The target is a Rieske domain-containing protein from Pseudomonadota: MMKVGEMSELSAEKPLRVSLGSEKILIFLVNGAPVATAARCPHAHGPLHQGELCGTVLTCPWHGWSFDLVTGECEEDPDLLLQRYDVKVDGNDILVSQVPA

The starting antibody Fv, with its heavy and light chains each numbered sequentially: VH: EVQLLESGGGLVQPGGSLRLSCAASGFTINDYMMGWVRQAPGKGLEWVSSIQRGRPITYYADSVKGRFTISRDNSKNTLYLQMNSLRAEDTAVYYCAKAELGYDGNWFDYWGQGTLVTVSS VL: DIQMTQSPSSLSASVGDRVTITCRASQYIGGSLNWYQQKPGKAPKLLIYSASSLQSGVPSRFSGSGSGTDFTLTISSLQPEDFATYYCQQALILLPTFGQGTKVEIK

Computed backbone of the complex, before any changes:
């Protein structure tokens, strides 16, 4: 696991945009816990950091496709999954596995 | 049969307020993105605001942001547009519209007949 | 902002003519383009969604084509009820924008 950010940087209003090695990922605050996802919508590569989070569901700002951040499931296509990563908190540090979840 | 019926338009002075209603039948409004599109006399279509299906996520054109509020009442199957701090350039026919969502985004497949808002001294 | 520019702004045509209307997006929008028809005093009506898909109940003389930034609405044989204003609208993002419209008039 590698450190990608800090808990004190998280807010409910917008995700952190961070690097995981050579990849860009997002860290959302969901029910008080960090959740790590791919930065681009798996549907058409829309920028998920500009999306709207309501409860556990993130809506992409482009075509408006929606993903549950706890399960990765897409509302519009049950076979489409949003890539997530395992997250650990160590004090104020957010650590993310480089191996997809 | 899908139907949308707007009401609440009228004559109002600059700085005034109006609330538009859109009564929907033939479908459940909470299952679809709903929107308001306006048309000033002799002009083209201008999107004003939308509300996401199933969630209170709202979107606004820059020209109305902070002055207009879109909402719905699911128990009445009715969409609303609260318009505050009205200006002369808000004068238009306001259409309520239902959206469908597909691979290439949303399209407005059903429209009401519109309600006229006139903002004049 | 994704700007939509229609061409021409107006045209005159006769019943039976082939009519083409173009729409250009200020950036790549893929196939995220819809077309609407509006007659005087009436609400808009959806004709084409996803650039080329014909809405149910719309006559087959209407067709849409294009992808990316350049799109065309075609009426293969103009009918009396087709004299109207036509609008394109981008659906790439949840902040939709319309073209300025193309008025089709009787010659």
């Amino acid at each position: 696991m590698m450190k990608v950010g800090e808990m004190s940087e998280l807010s409910a209003e917008k995700p952190l945009r961070v690097s995981l090695g050579s990849e860009k990922i997002l860290i959302f605050l969901v029910n008080g816990a960090p959740v790590a996802t791919a930065a681009r919508c798996p549907h058409a590569h829309g920028p998920l950091h500009q999306g709207e989070l309501c409860g556990t569901v993130l809506t992409c700002p482009w075509h408006g496709w929606s993903f549950d951040l706890v399960t990765g499931e897409c509302e519009e296509d049950p076979d489409l999954l949003l890539q997530r990563y395992d997250v650990k908190v160590d004090g104020n540090d957010i650590l993310v596995s480089q191996v997809p979840a | 049969e899908v139907q949308l019926l707007e009401s609440g338009g009228g004559l109002v002075q600059p700085g005034g307020s109006l609330r538009l209603s859109c009564a929907a039948s033939g479908f459940t409004i909470n299952d679809y993105m709903m929107g308001w599109v306006r048309q000033a006399p002799g002009k083209g279509l201008e999107w004003v605001s939308s509300i996401q299906r199933g969630r209170p996520i709202t979107y606004y054109a820059d020209s109305v942001k902070g002055r207009f509020t879109i909402s719905r009442d699911n128990s009445k199957n009715t969409l609303y547009l609260q318009m505050n701090s009205l200006r002369a350039e808000d004068t238009a026919v306001y259409y309520c519209a239902k959206a469908e969502l597909g691979y290439d985004g949303n399209w407005f497949d059903y429209w009401g007949q519109g309600t006229l808002v006139t903002v004049s001294s | 902002d994704i700007q939509m520019t229609q061409s021409p702004s107006s045209l005159s045509a006769s019943v039976g003519d082939r009519v083409t209307i173009t729409c250009r997006a200020s950036q790549y929008i893929g196939g995220s383009l819809n077309w609407y028809q509006q007659k005087p005093g009436k609400a808009p009506k959806l004709l084409i969604y996803s650039a080329s898909s014909l809405q149910s109940g719309v006559p087959s003389r209407f067709s849409g084509s294009g992808s990316g930034t350049d799109f065309t609405l075609t009426i293969s044989s103009l009918q009396p009820e087709d004299f109207a204003t036509y609008y394109c609208q981008q659906a790439l993002i949840l902040l939709p924008t319309f073209g300025q419209g193309t008025k089709v008039e009787i010659k």

None of these binders has been made or tested, so every structure and binding effect here is a prediction.

## Candidate 1: light L94Y

With light L94Y in CDR-L3, predicted affinity falls sharply. The leucine rests against target P61 and G64, while its backbone hydrogen-bonds to the backbone of target P61 and W62. The tyrosine version has no reliable binding pose, perhaps because a rigid ring crowds that close approach.

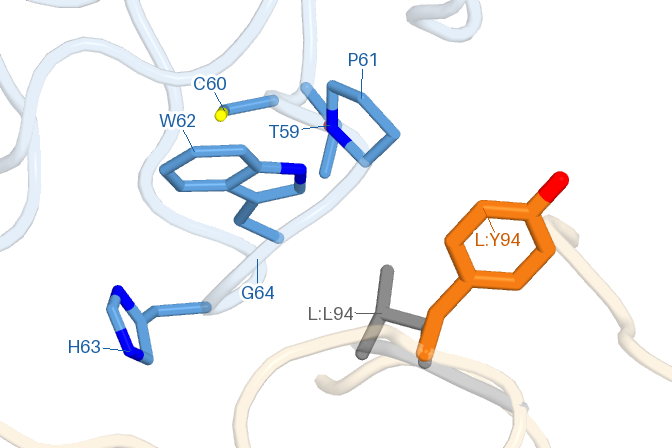
Light L94Y beside target P61, W62 and G64, with the old side chain gray, the new one orange and target residues blue. The close-ups each come from a single predicted structure, whose polar contacts are dashed; a bond that most other predictions lack is treated as absent in the text.

## Candidate 2: heavy G105V, light L94M

Pairing heavy G105V in CDR-H3 with light L94M is predicted to diminish binding greatly. The glycine only grazes target H63, and the leucine sits on target P61 and G64. With both replaced, the antibody cannot be placed with confidence, and this candidate alone cannot say which swap is responsible.

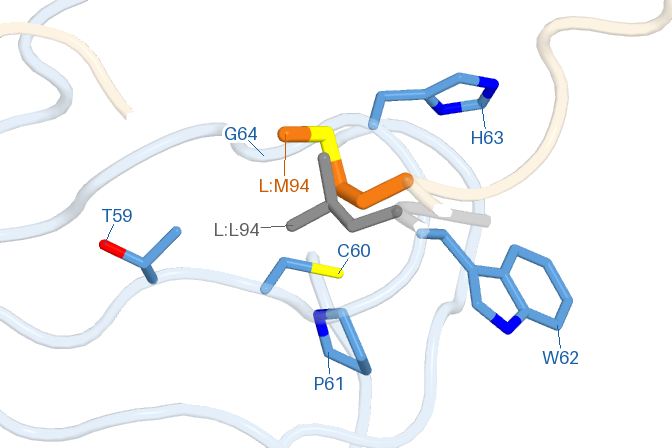
Light L94M with target P61, W62 and G64.

## Candidate 3: heavy R55S

The CDR-H2 variant heavy R55S is predicted to bind far more weakly. Arginine does two jobs here, lying against target C54 and V57 and forming a salt bridge with target E75. Serine is probably too short for either, and no convincing pose emerges.

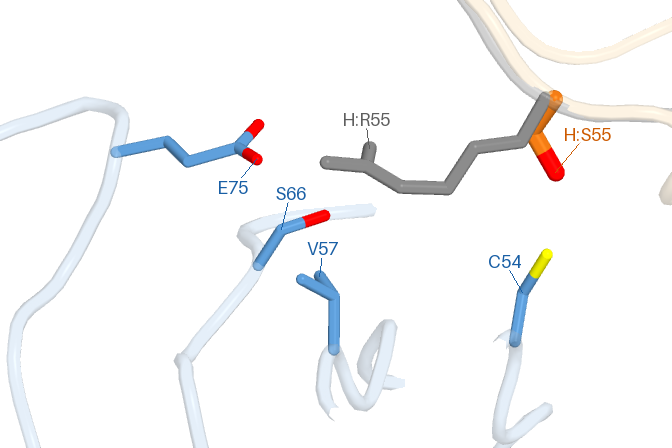
Heavy R55S laid onto the incumbent's pose, near target C54, V57 and E75.

## Candidate 4: heavy Y103R, light I93P

Heavy Y103R and light I93P together send predicted affinity steeply down. In CDR-H3, arginine keeps the tyrosine's backbone hydrogen bond to target H43 and its contact with target W65, but no longer packs against the histidine. In CDR-L3, proline merely brushes target P61 and W62, where isoleucine leaned on the tryptophan.

Light L92 gains contact with target H63, while heavy R53 loses its salt bridge to target E75. Any of these losses could contribute.

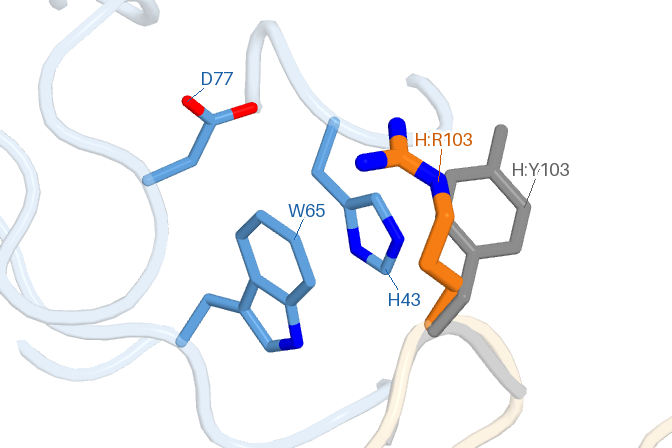
Heavy Y103R with target H43, W65 and D77.

## Candidate 5: heavy R53H

Carrying heavy R53H, the antibody is predicted to bind much worse. This CDR-H2 arginine forms salt bridges with target E75 and E76. Histidine, shorter and mostly uncharged, is likely a poor partner for that acidic pair, and the modelled complex becomes uncertain.

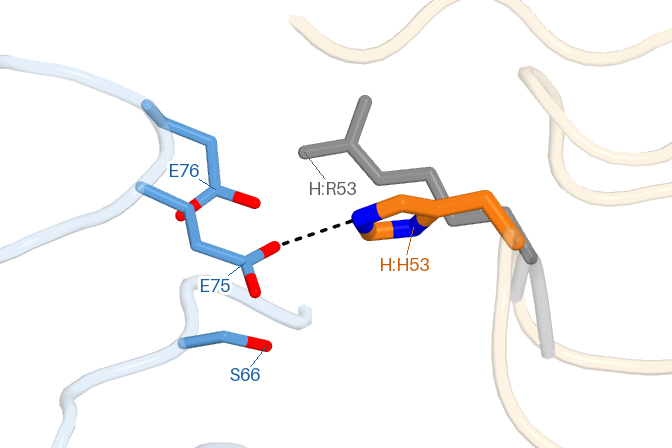
Heavy R53H near target E75 and E76.

## Candidate 6: heavy M33N, heavy R55Y

Heavy M33N plus heavy R55Y leaves predicted affinity about level, so neither is kept. Heavy position 33, in CDR-H1, makes no lasting contact before or after. Tyrosine still covers target C54 and V57, and replaces the salt bridge to target E75 with packing and a hydrogen bond. Heavy Q52 also gains hydrogen bonds to target T59 and S66. A positive charge at heavy 55 therefore seems dispensable in this setting.

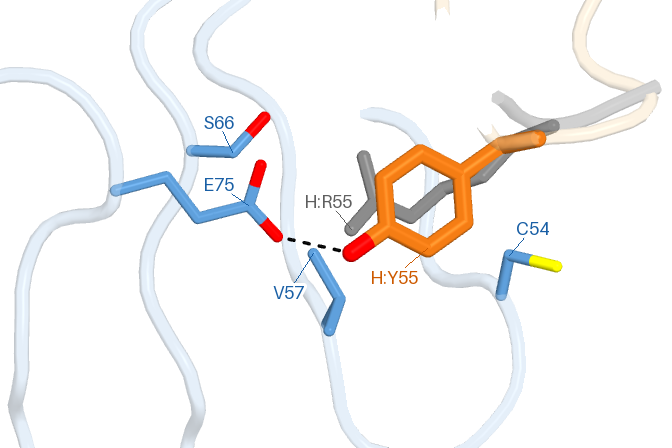
Heavy R55Y with target C54, V57 and E75.

## Candidate 7: heavy I57K, heavy Y59A

Two CDR-H2 swaps, heavy I57K and Y59A, are predicted to weaken binding severely. The isoleucine lies against target E52 and C54, and the tyrosine skims target E52 and T59. The pair adds charge and removes a ring, but without a trustworthy pose the cause stays open.

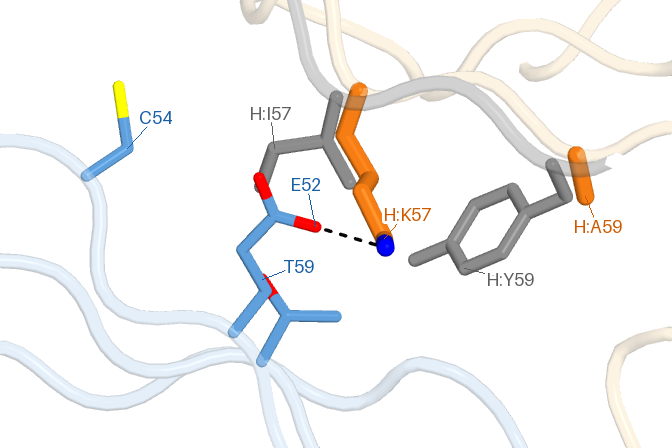
Heavy I57K and Y59A beside target E52, C54 and T59.

## Candidate 8: heavy Y103Q, heavy G105L

When CDR-H3 takes heavy Y103Q and G105L, predicted affinity plunges. The ring that meets target H43 and W65 is gone, a bulky side chain replaces the glycine near target H63, and no dependable pose remains. Candidate 2 also enlarges this glycine, hinting that the loop needs its small size or flexibility, though neither candidate isolates it.

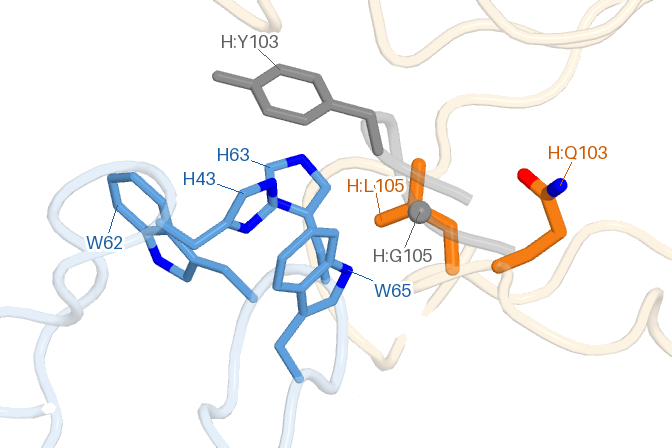
Heavy Y103Q and G105L laid onto the incumbent's pose, near target H43, H63 and W65.

## Candidate 9: heavy R55H, heavy I57N

The combination of heavy R55H and I57N is predicted to bind far worse. The original residues jointly cover target E52, C54 and V57, with the arginine reaching target E75. Histidine may lack that reach, and asparagine offers less nonpolar surface, but the new pose is too uncertain to confirm either idea.

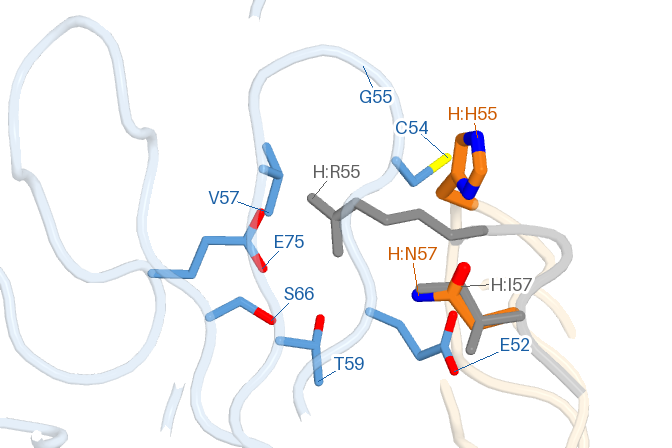
Heavy R55H and I57N laid onto the incumbent's pose, near target E52, C54, V57 and E75.

## Candidate 10: heavy Y103N

Heavy Y103N makes little difference to predicted binding, and the starting design remains the incumbent. Asparagine gives up the ring's packing against target H43 and W65, but keeps the backbone hydrogen bond to that histidine and adds one from its side chain. The polar contact plausibly offsets the lost packing.

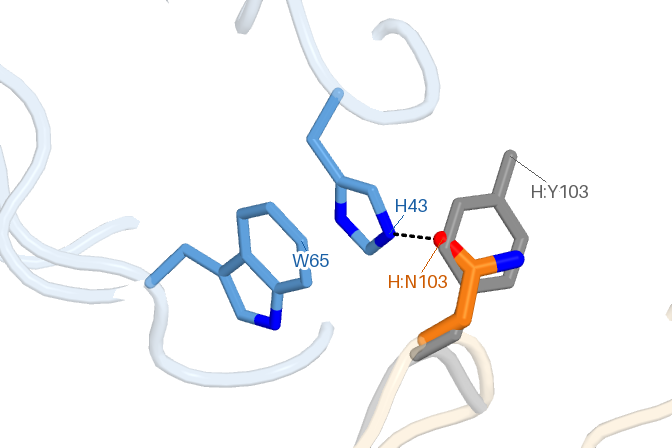
Heavy Y103N with target H43 and W65.

## Candidate 11: heavy I57V, light L94M

With heavy I57V and light L94M, predicted affinity rises, and this becomes the incumbent. Valine retains contact with target E52 and C54, and methionine preserves leucine's packing and backbone bonds around target P61. What is new is heavy Q52, which settles against target T59 and hydrogen-bonds to target T59 and S66.

Subtle reshaping may improve the fit, though neither swap can claim sole credit. Since methionine is tolerated here, heavy G105V looks the likelier problem in candidate 2.

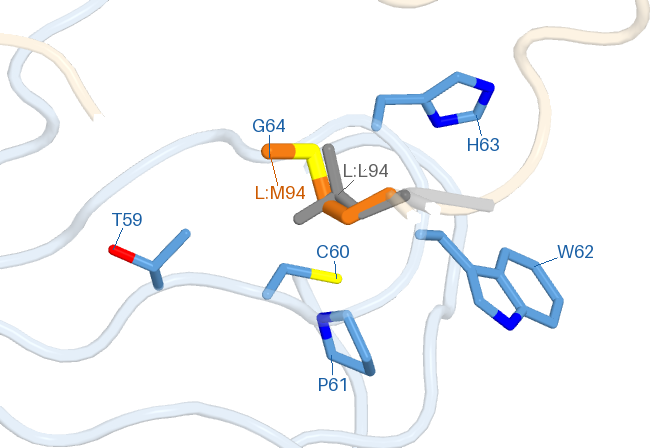
Light L94M alongside target T59, P61, W62 and G64.

## Candidate 12: heavy G54Y, heavy D104Y

Adding heavy G54Y and D104Y is predicted to boost binding, and both carry forward. In CDR-H2, tyrosine lies against target E75, where glycine had no stable contact. In CDR-H3, position 104 only brushes target H63 either way. The added packing may help, as may removing a negative charge when the target site is acidic.

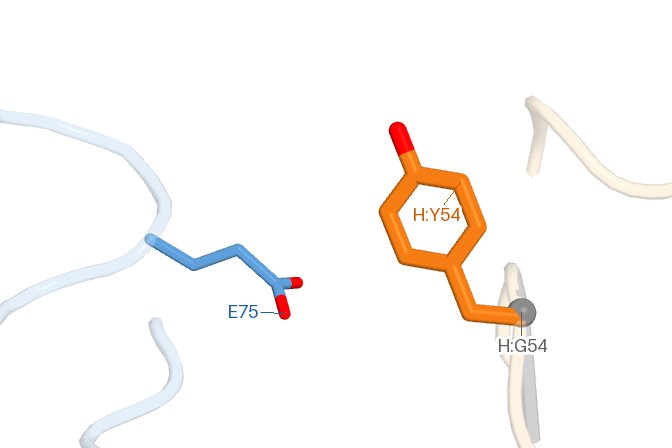
Heavy G54Y next to target E75.

## Candidate 13: light L92R, light I93Y

After light L92R and I93Y, predicted affinity is essentially unchanged, so the incumbent stays. Arginine trades leucine's backbone hydrogen bond with target H63 for packing against target W62, and tyrosine meets that tryptophan as isoleucine did. This stretch of CDR-L3 appears to accept quite different side chains.

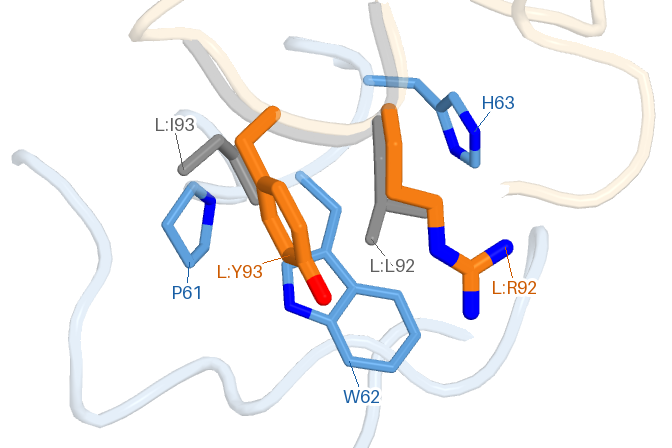
Light L92R and I93Y with target P61, W62 and H63.

## Candidate 14: heavy L101K

The CDR-H3 variant heavy L101K is predicted to bind more weakly. Leucine contacts target W65 and E76. Lysine stays against the glutamate, adding a salt bridge to it and a hydrogen bond to the backbone of target G64, but leaves the tryptophan.

Hydrogen bonds from heavy Q52 to target S66 and from light L92 to target H63 also vanish, as does heavy Y59's packing against target E52. The new polar contacts apparently do not repay these losses.

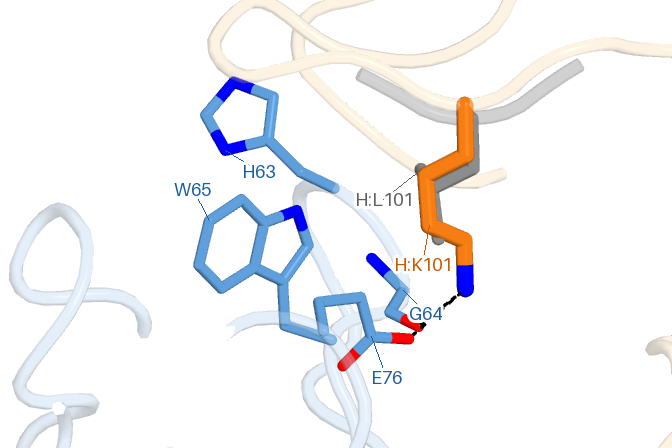
Heavy L101K among target G64, W65 and E76.

## Candidate 15: light L92A

Light L92A gives an antibody predicted to bind more tightly, which takes over as the incumbent. The backbone hydrogen bond to target H63 disappears, and alanine only skims target W62 and H63. The contacts do not explain this gain.

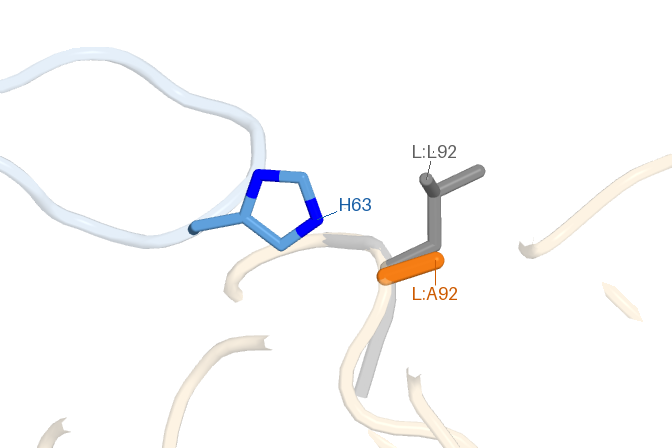
Light L92A near target H63.

## Candidate 16: heavy R55F

Heavy R55F brings a large fall in predicted affinity. Phenylalanine still covers target C54 and V57 but has no polar group for target E75. Heavy Q52 also abandons target T59 and S66 for the backbone of target G64. Comparison with the tyrosine of candidate 6, albeit in a different background, suggests that a polar link to the glutamate matters.

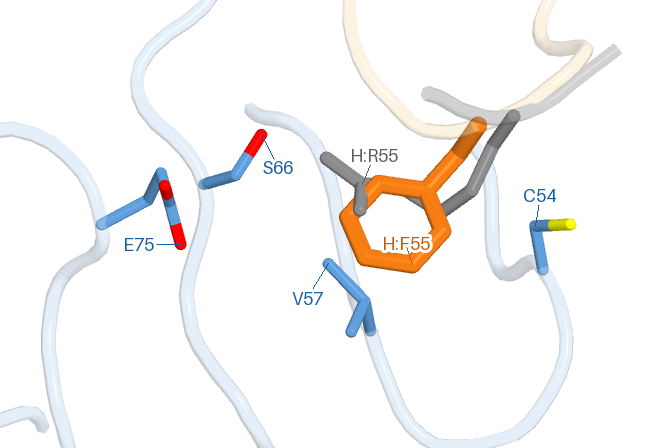
Heavy R55F with target C54, V57, S66 and E75.

## Candidate 17: heavy Y59F, heavy Y103D

Together, heavy Y59F and Y103D are predicted to diminish binding drastically. The first tyrosine rests on target E52 and the second on target H43 and W65, and the variant finds no reliable pose. Since asparagine is tolerated at heavy 103, aspartate's charge is a suspect, but the missing hydroxyl at heavy 59 could also matter.

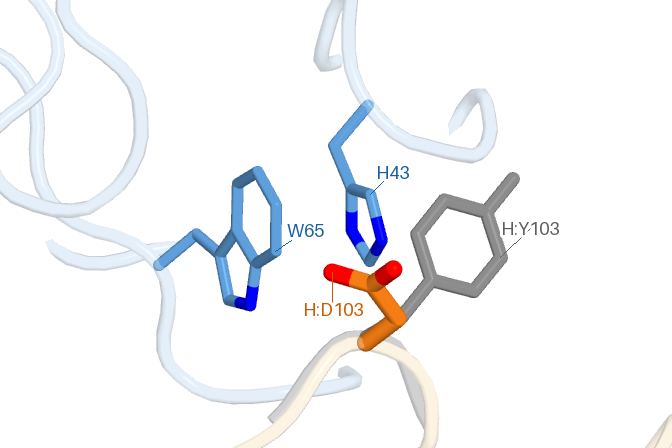
Heavy Y103D laid onto the incumbent's pose, near target H43 and W65.

## What this target wants

The best design carries heavy G54Y, I57V and D104Y with light L92A and L94M. It has a confidently modelled interface and is predicted to bind far better than the start: VH: EVQLLESGGGLVQPGGSLRLSCAASGFTINDYMMGWVRQAPGKGLEWVSSIQRYRPVTYYADSVKGRFTISRDNSKNTLYLQMNSLRAEDTAVYYCAKAELGYYGNWFDYWGQGTLVTVSS VL: DIQMTQSPSSLSASVGDRVTITCRASQYIGGSLNWYQQKPGKAPKLLIYSASSLQSGVPSRFSGSGSGTDFTLTISSLQPEDFATYYCQQAAIMLPTFGQGTKVEIK

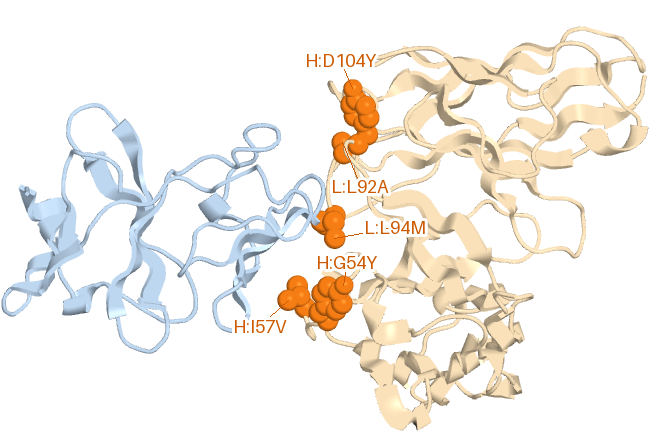
The final complex, with the target pale blue, the binder pale orange and side chains that differ from the start as orange spheres.

In CDR-H2, the predictions favor arginine at heavy 53, facing target E75 and E76. Heavy 55 does best with a long side chain, arginine or possibly tyrosine, that both covers target C54 and V57 and bonds to target E75. Around these, the best design has tyrosines at heavy 54 and 59, a compact hydrophobic residue at heavy 57, and heavy Q52 bonding to target T59 and S66.

In CDR-H3, they favor leucine at heavy 101 against target W65, with backbone hydrogen bonds from heavy 102 and 103 to target W65 and H43. Either tyrosine or asparagine serves at heavy 103. On the light chain, S32 hydrogen-bonds to target H63, and the preference is for alanine at 92, a side chain at 93 that packs against target W62, and methionine or leucine at 94.

The predictions argue against histidine at heavy 53, a short or purely nonpolar residue at heavy 55, lysine at heavy 101 and tyrosine at light 94. Bulk at heavy 105, charge at heavy 103, polar residues at heavy 57 and proline at light 93 also look risky, though each appears only alongside another swap.